The target is a DUF3885 domain-containing protein from Rhizobium.

Target sequence: MAKMEFEAEAFCRDWKRSFANRLPMAWQLREDGHLPWVRFHSLPESKRWPTNVADERIILERAHALGDEVLGNGCECWHVECRREDDDEIENGAVSFGSVADVFSWEERKWVVFVSSEVWTPSAILAKRLISIARDETWPHSIFWMDKKHGQILAPYDGGFDLFLASMQQVEQVRTAHKDWLSPYPGGL

Starting binder: MSKDPIKIEKYIKLLRYRFPHLPTDDIYQLYLKFRKLLPKDEVHPKYISKKQRKEFIKYLEEQ

Modelled complex:
């Protein structure tokens, strides 16, 4: 209990340092338009959803390749889930994890920010979460991982990964390293 | 023919199939921008009318 409260306070401090008063919602960060950002797709030919085990393996391989660059393999990071409370989810006893870092109202809905300090490394639990996101099973919740040093973010979604990095220089380095995973669509979407 | 409203979020999810290159979050963000262009007395927090759905499709196609 005391350790979990310390995690919430530590996350809020890290968040404020990197993002000030912005909402901890990955797609809101992209909408901001002023953060160093790049998007990669999760499957060849920009296939949106996995349909077999081979697709899932590719998604996980890309997630870990990008996450290792953003978060560091074997490094502690924040696992953040900004979850919207729905009447149905409340009635179903919405699953929680980690510590509650914030509760806020946005667009007439109530949101709860759950955080956990985790080690970025392959595991069955992480794989299951990544695939659930890729299958669009987690919408409308915003789920992402954030490094503790620079506030760099890996934000998976159904079809790819949004990265928010410390600088445009880092964006160009990652873009070059994974050029084949970039979106062919306008604006890199 | 009635212009039956449907839940915004149900409709956003259905649009994934019509705009397969847009993630659900991107479609929803575009809806929030579209909604700001509507007269305030025509905006419902949870439902989108048939007329608004046709207008939103055009909005998405222009983006």
């Amino acid at each position: 209990m005391a350790k979990m409260e310390f995690e919430a306070e530590a996350f809020c401090r890290d968040w404020k340092r990197s993002f000030a008063n912005r909402l901890p919602m990955a797609w809101q960060l992209r909408e901001d338009g002023h953060l160093p950002w790049v998007r990669f797709h999760s499957l060849p030919e920009s296939k949106r959803w996995p349909t077999n085990v081979a697709d899932e393996r590719i998604i996980l391989e890309r997630a870990h390749a990008l996450g290792d660059e953003v978060l560091g393999n074997g490094c502690e990071c924040w696992h953040v889930e900004c979850r919207r409370e729905d009447d149905d989810e409340i009635e179903n006893g919405a699953v929680s994890f980690g510590s509650v870092a914030d509760v806020f109202s946005w667009e007439e809905r109530k949101w709860v920010v759950f955080v956990s300090s985790e080690v970025w490394t392959p595991s069955a639990i992480l794989a299951k979460r990544l695939i659930s996101i890729a299958r669009d099973e987690t919408w409308p919740h915003s789920i992402f991982w954030m490094d503790k040093k620079h506030g760099q973010i890996l934000a998976p979604y159904d079809g790819g990964f949004d990265l928010f990095l410390a600088s445009m220089q880092q964006v160009e380095q990652v873009r070059t390293a994974h050029k084949d995973w970039l979106s062919p669509y306008p604006g890199g979407l | 023919m009635s212009k039956d409203p449907i839940k915004i979020e149900k409709y956003i999810k259905l649009l994934r199939y019509r705009f397969p290159h847009l993630p659900t979050d991107d479609i929803y963000q575009l809806y929030l921008k579209f909604r700001k262009l509507l007269p305030k007395d025509e905006v419902h927090p949870k439902y989108i009318s048939k007329k608004q759905r046709k207008e939103f499709i055009k909005y998405l196609e222009e983006q």

All structures and binding effects here are computed predictions, not laboratory measurements.

## Design 1

Q: The binder takes lysine in place of Arg16, glutamine in place of Leu22 and serine in place of Thr24. The originals touch the target's Trp49 and Asp136; Arg48; and Arg48, Asp136 and Trp139, respectively. Is predicted binding improved?

A: No, it's on par, so the starting binder remains the baseline, our best so far. Lys16 adds a salt bridge to the target's Asp158, perhaps offsetting the hydrogen bonds Ser24 loses.

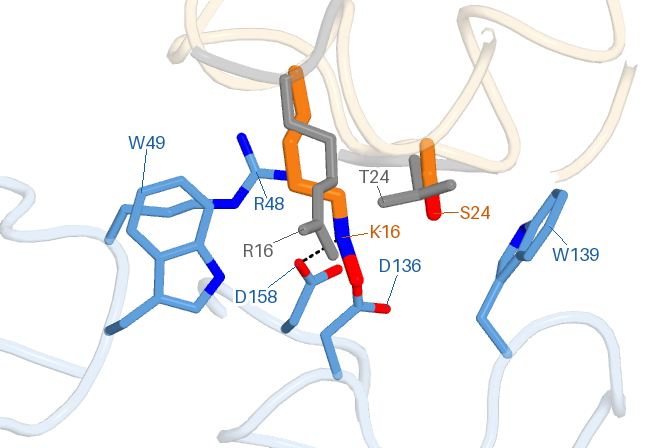
Lys16 and Ser24 near Arg48, Asp136 and Asp158, with old side chains gray, new ones orange and target residues blue. Dashes in these pictures mark polar contacts in a single prediction; a bond that most other predictions lack is treated as absent in the text.

## Design 2

Q: Binder Asp26 forms salt bridges with the target's Arg30 and Arg39. Would histidine in its place outcompete the baseline?

A: Plausibly not; they look evenly matched in the prediction. Histidine only grazes the target's Arg30 and Leu189, suggesting that aspartate's bridges add little.

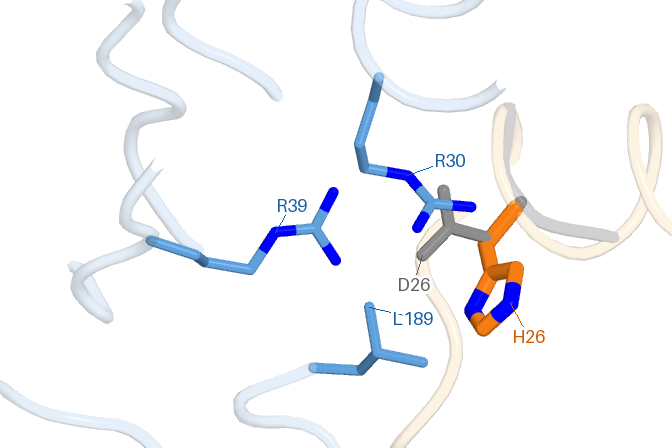
His26 with the target's Arg30, Arg39 and Leu189.

## Design 3

Q: Binder Asp25, in the second helix, rests against the target's Trp27 and hydrogen-bonds to Trp139. Would methionine in its place mature affinity?

A: Yes, predicted affinity rises greatly, making this the baseline. Met25 touches both Trp27 and Tyr157 on the target. A flexible, nonpolar chain probably suits these aromatic rings better than a charge that is costly to bury.

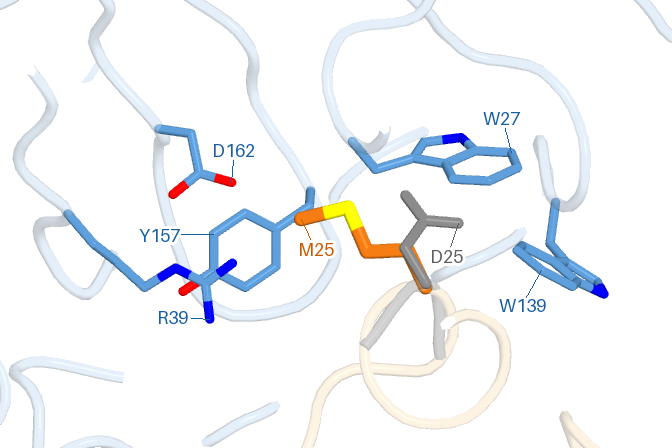
Met25 with the target's Trp27, Trp139 and Tyr157.

## Design 4

Q: The binder takes valine in place of both His21 and Met25, and histidine in place of Gln29. The originals contact the target's Arg48 and Tyr185; Trp27 and Tyr157; and Trp27, Gln28 and Glu31, respectively. Is this a poorer binder?

A: Yes, it is predicted to be poorer. Val21 loses a backbone hydrogen bond to Arg48, Val25 touches Trp139 instead of Tyr157, and His29 retains only Glu31. Any of these could matter.

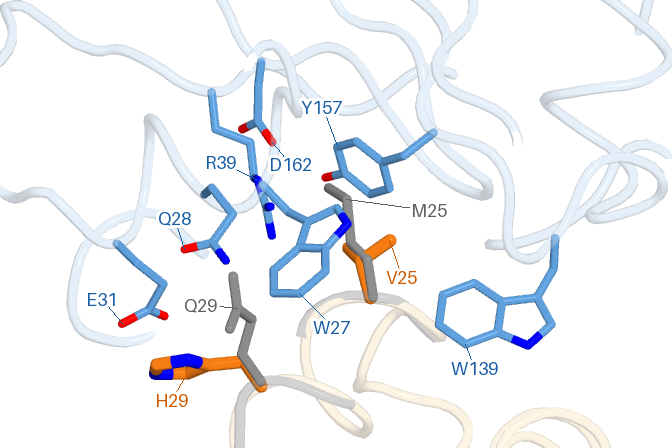
His29 and Val25 with the target's Trp27, Glu31, Trp139 and Tyr157.

## Design 5

Q: Binder Gln29 lies against the target's Trp27 and Glu31, while binder Arg35 pairs with Glu107. Which way do aspartate in place of Gln29 and isoleucine in place of Arg35 push binding?

A: Sharply downward in the prediction, with no reliable bound arrangement. Aspartate may repel Glu31, and isoleucine cannot form a salt bridge.

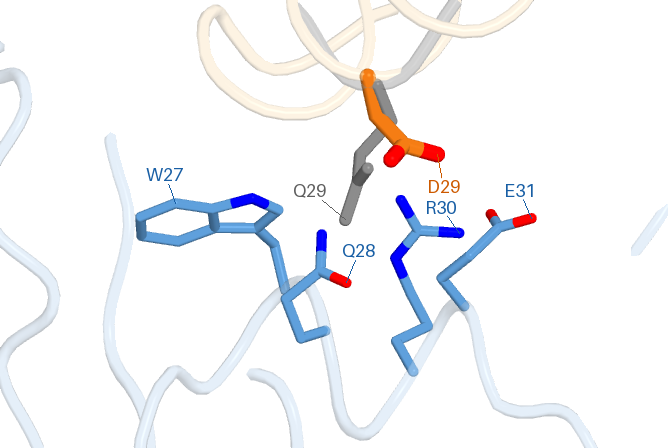
The Asp29 replacement with the target's Trp27 and Glu31.

## Design 6

Q: Binder Met25 touches the target's Trp27 and Tyr157, and binder Gln29 hydrogen-bonds to Trp27 and Gln28. Are aspartate in place of Met25 and leucine in place of Gln29 an improvement?

A: No, a predicted step backward. Leu29 sits against Trp27 and Glu31 without hydrogen bonds, while Asp25 loses Tyr157. Given Design 3, removing methionine is the likelier cause.

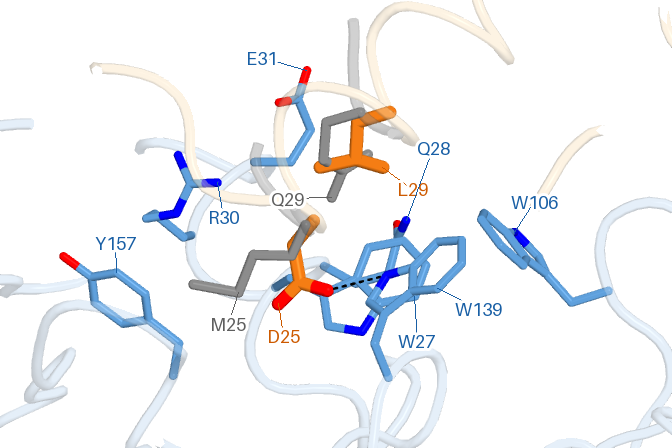
Leu29 and Asp25 with the target's Trp27, Glu31 and Tyr157.

## Design 7

Q: Binder Asp26 pairs with the target's Arg30 and Arg39, and binder Tyr28 rests on Trp27 and Trp139. Would glutamate in place of Asp26 and phenylalanine in place of Tyr28 outcompete the baseline?

A: Yes, the prediction says so, and both carry forward. Glu26 keeps the bridges and also lies along Arg30, while Phe28 adds Trp106. Longer reach or a less polar ring could explain the gain.

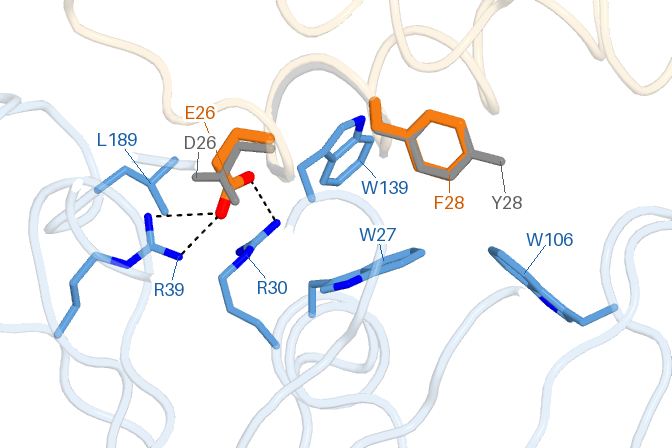
Phe28 and Glu26 with the target's tryptophans, Arg30 and Arg39.

## Design 8

Q: The binder takes aspartate in place of Glu9, isoleucine in place of Gln29 and arginine in place of Leu32. The originals contact the target's Arg84, Arg109, Trp139 and Pro140; Trp27, Gln28 and Glu31; and Trp106 and Glu107, respectively. Does affinity mature?

A: Yes, predicted affinity improves, and all three join the baseline. Asp9 keeps only its bridges to the arginines, and Ile29 rests on Trp27 and Glu31. Arg32 touches Trp27 and bridges Glu31 and Glu107, a charge match that may drive the gain.

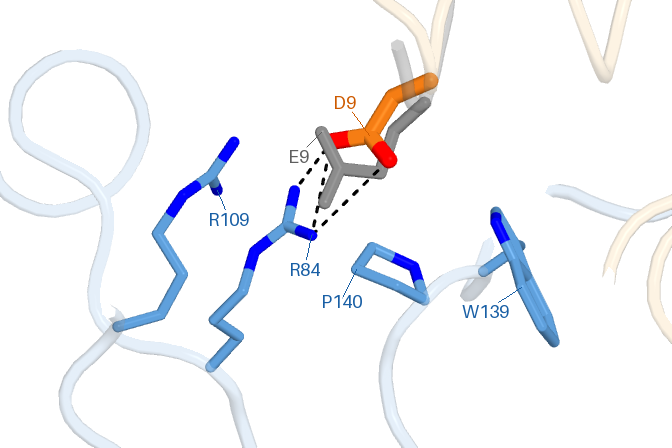
Asp9 with the target's Arg84, Arg109 and Trp139.

## Design 9

Q: Binder Lys13 and Thr24 both hydrogen-bond to the target's Asp136, and Thr24 touches Trp139. Do asparagine in place of Lys13 and phenylalanine in place of Thr24 make a poorer binder?

A: Yes, far poorer by prediction, with no dependable docking position. Phenylalanine may crowd the site, and asparagine may fall short of Asp136.

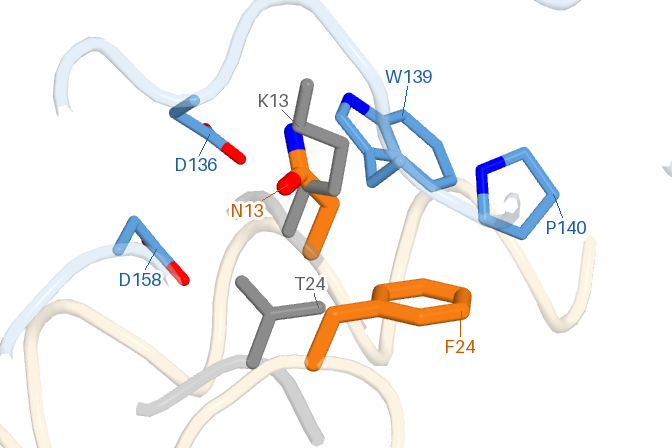
The Phe24 and Asn13 replacements with the target's Asp136 and Trp139.

## Design 10

Q: Binder Thr24 contacts the target's Asp136 and Trp139, while binder Arg32 bridges Glu31 and Glu107. Where do asparagine in place of Thr24 and valine in place of Arg32 push binding?

A: Downward, in the model. Asn24 preserves threonine's contacts, but Val32 merely touches Trp106 and Glu107, so the lost charge is the likelier cause.

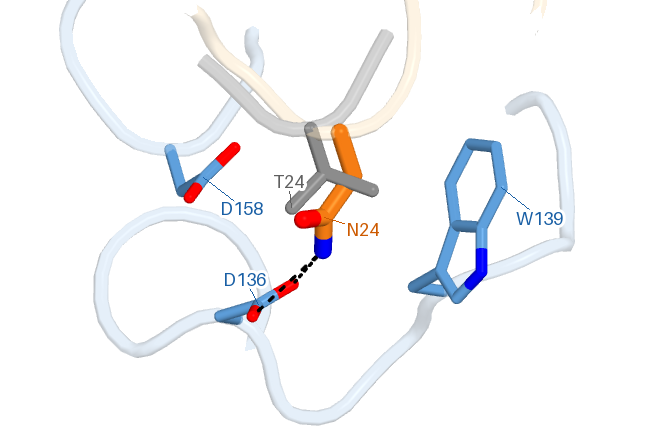
Asn24 with the target's Asp136 and Trp139.

## Design 11

Q: The binder takes leucine in place of Glu26, glutamine in place of Ile29 and tyrosine in place of Arg32. The originals contact the target's Arg30 and Arg39; Trp27 and Glu31; and Trp27, Glu31 and Glu107, respectively. Is this an improvement?

A: No, it's a large predicted step backward. Gln29 gains hydrogen bonds, but Leu26 touches only Leu189, and Tyr32 rests on Trp106 and Glu107. Losing salt bridges at both sites may outweigh the new bonds.

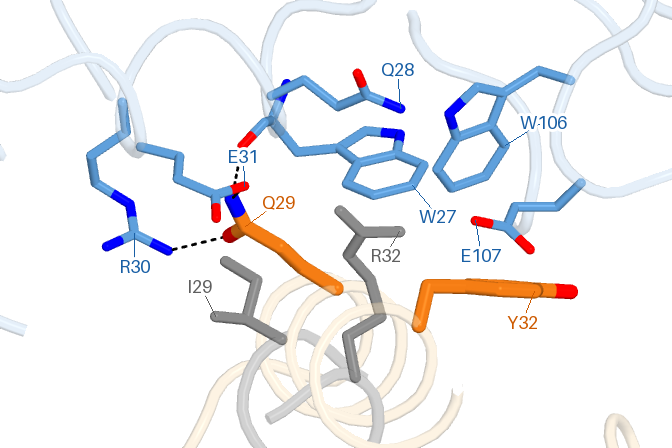
Gln29 and Tyr32 with the target's Trp27, Glu31, Trp106 and Glu107.

## Design 12

Q: The binder takes arginine in place of both Lys13 and Pro45, and aspartate in place of Glu26. The originals contact the target's Asp136; Glu108; and Arg30 and Arg39, respectively. Would this outcompete the baseline?

A: No, it is expected to lose, despite new salt bridges from Arg13 to Asp136 and Arg45 to Glu108. Asp26 keeps its bridges but packs less against the target's arginines, which may contribute.

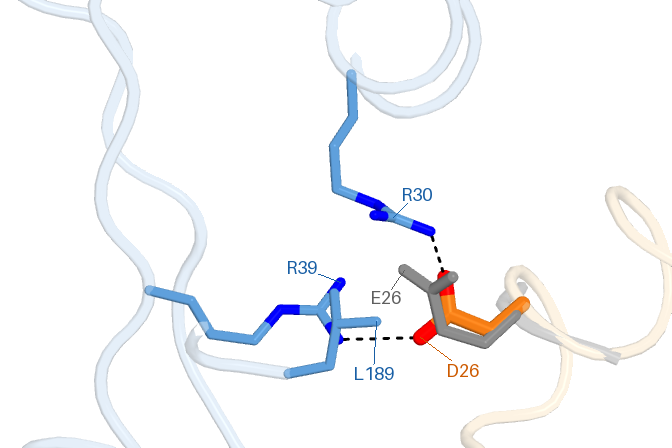
Asp26 with the target's Arg30 and Arg39.

## Design 13

Q: Binder Pro23 touches the target's Tyr157, and binder Arg32 spans Glu31 and Glu107. Would asparagine in place of Pro23 and lysine in place of Arg32 mature affinity?

A: No, predicted affinity erodes severely. Lys32 bridges only Glu31, and although Asn23 still touches Tyr157, binder Met25 no longer does. Both proline's rigidity and arginine's broad charged tip may matter.

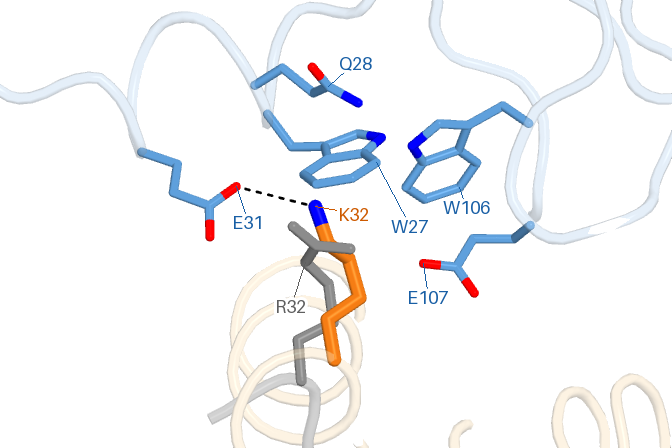
Lys32 with the target's Glu31, Trp106 and Glu107.

## Design 14

Q: In the binder's loops, Pro20 makes a backbone hydrogen bond to the target's Arg48, and Pro45 touches Glu108. Do tyrosine in place of Pro20 and asparagine in place of Pro45 make a poorer binder?

A: No, a predicted equivalent, so the baseline stays. Tyr20 adds packing against Arg48 and Trp49, and Asn45 hydrogen-bonds to Glu108. Binder Asp9 loses its bridge to Arg109, perhaps cancelling these gains.

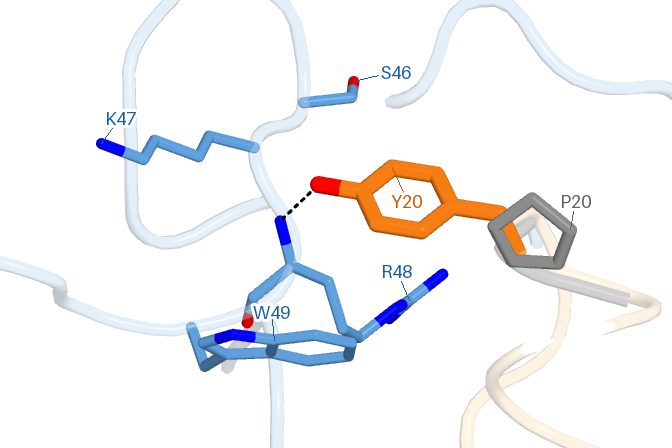
Tyr20 with the target's Arg48 and Trp49.

## Design 15

Q: The binder takes glutamine in place of Arg32, phenylalanine in place of Arg35 and glutamate in place of Pro45. Both arginines pair with the target's Glu107, Arg32 also with Glu31, and Pro45 touches Glu108. Which way does binding move?

A: Steeply downward, as modelled. Gln32 merely touches Glu107, Phe35 finds no lasting partner, and Glu45 sits near Glu108. This acidic patch probably favors the opposite charge.

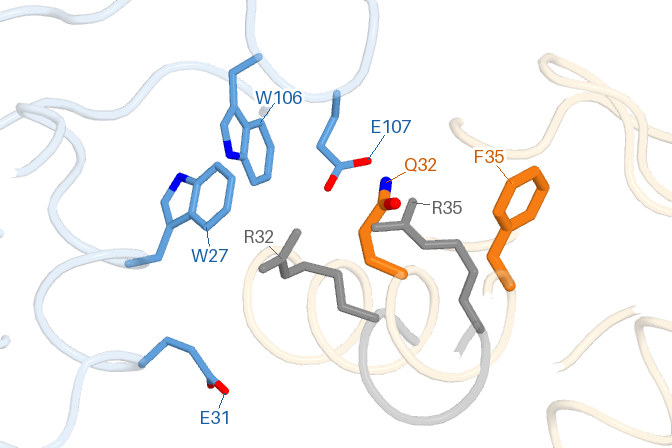
Gln32 and Phe35 with the target's Glu31 and Glu107.

## Design 16

Q: Binder Asp9 bridges the target's Arg84 and Arg109, and binder Arg32 bridges Glu31 and Glu107. Are glutamine in place of Asp9 and histidine in place of Arg32 an improvement?

A: No, predicted binding falls far back. Gln9 hydrogen-bonds to Arg84 and touches Trp139, while His32 rests on Trp106 and Glu107. Neither forms salt bridges, which probably explains the loss.

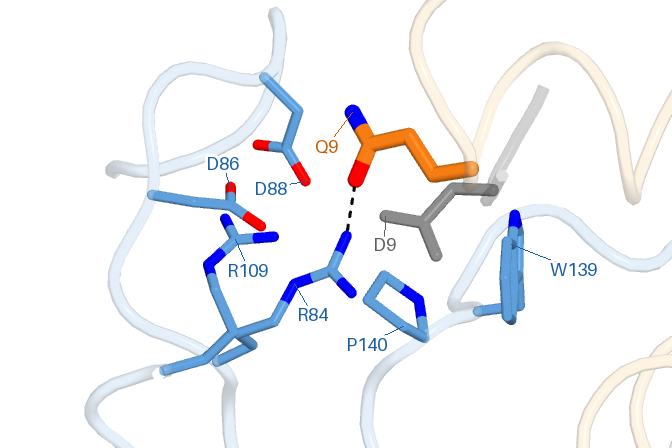
Gln9 with the target's Arg84, Arg109 and Trp139.

## What the target wants

The best is Design 8, predicted to bind far better than the start. It carries Asp9, Met25, Glu26, Phe28, Ile29 and Arg32.

Final binder: MSKDPIKIDKYIKLLRYRFPHLPTMEIFILYRKFRKLLPKDEVHPKYISKKQRKEFIKYLEEQ

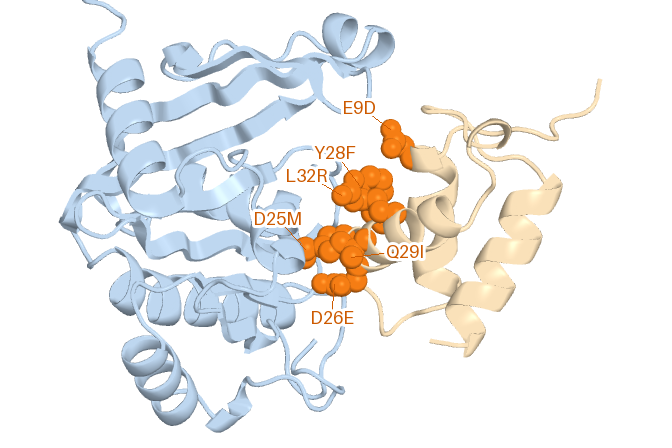
The final complex, with the target pale blue, the binder pale orange and changed side chains as orange spheres.

The predictions favor a nonpolar face on the binder's second helix. Met25, the only gain tested alone, reaches the target's Trp27 and Tyr157. Binder Phe28 meets Trp27 and Trp139, and binder Ile29 also covers Trp27.

Around that face, they favor complementary charges: binder Arg32 and Arg35 for the target's Glu31 and Glu107, an acid at binder position 9 for Arg84 and Arg109, and, less certainly, glutamate at 26 for Arg30 and Arg39. Small polar side chains appear to suit position 24, beside the target's Asp136.

They disfavor aspartate at binder position 25 and, on evidence from combined replacements, bulk at 24, acids at 29 or 45, and any tested substitute for Arg32 or Arg35. Extra contacts alone do not reliably improve predicted binding.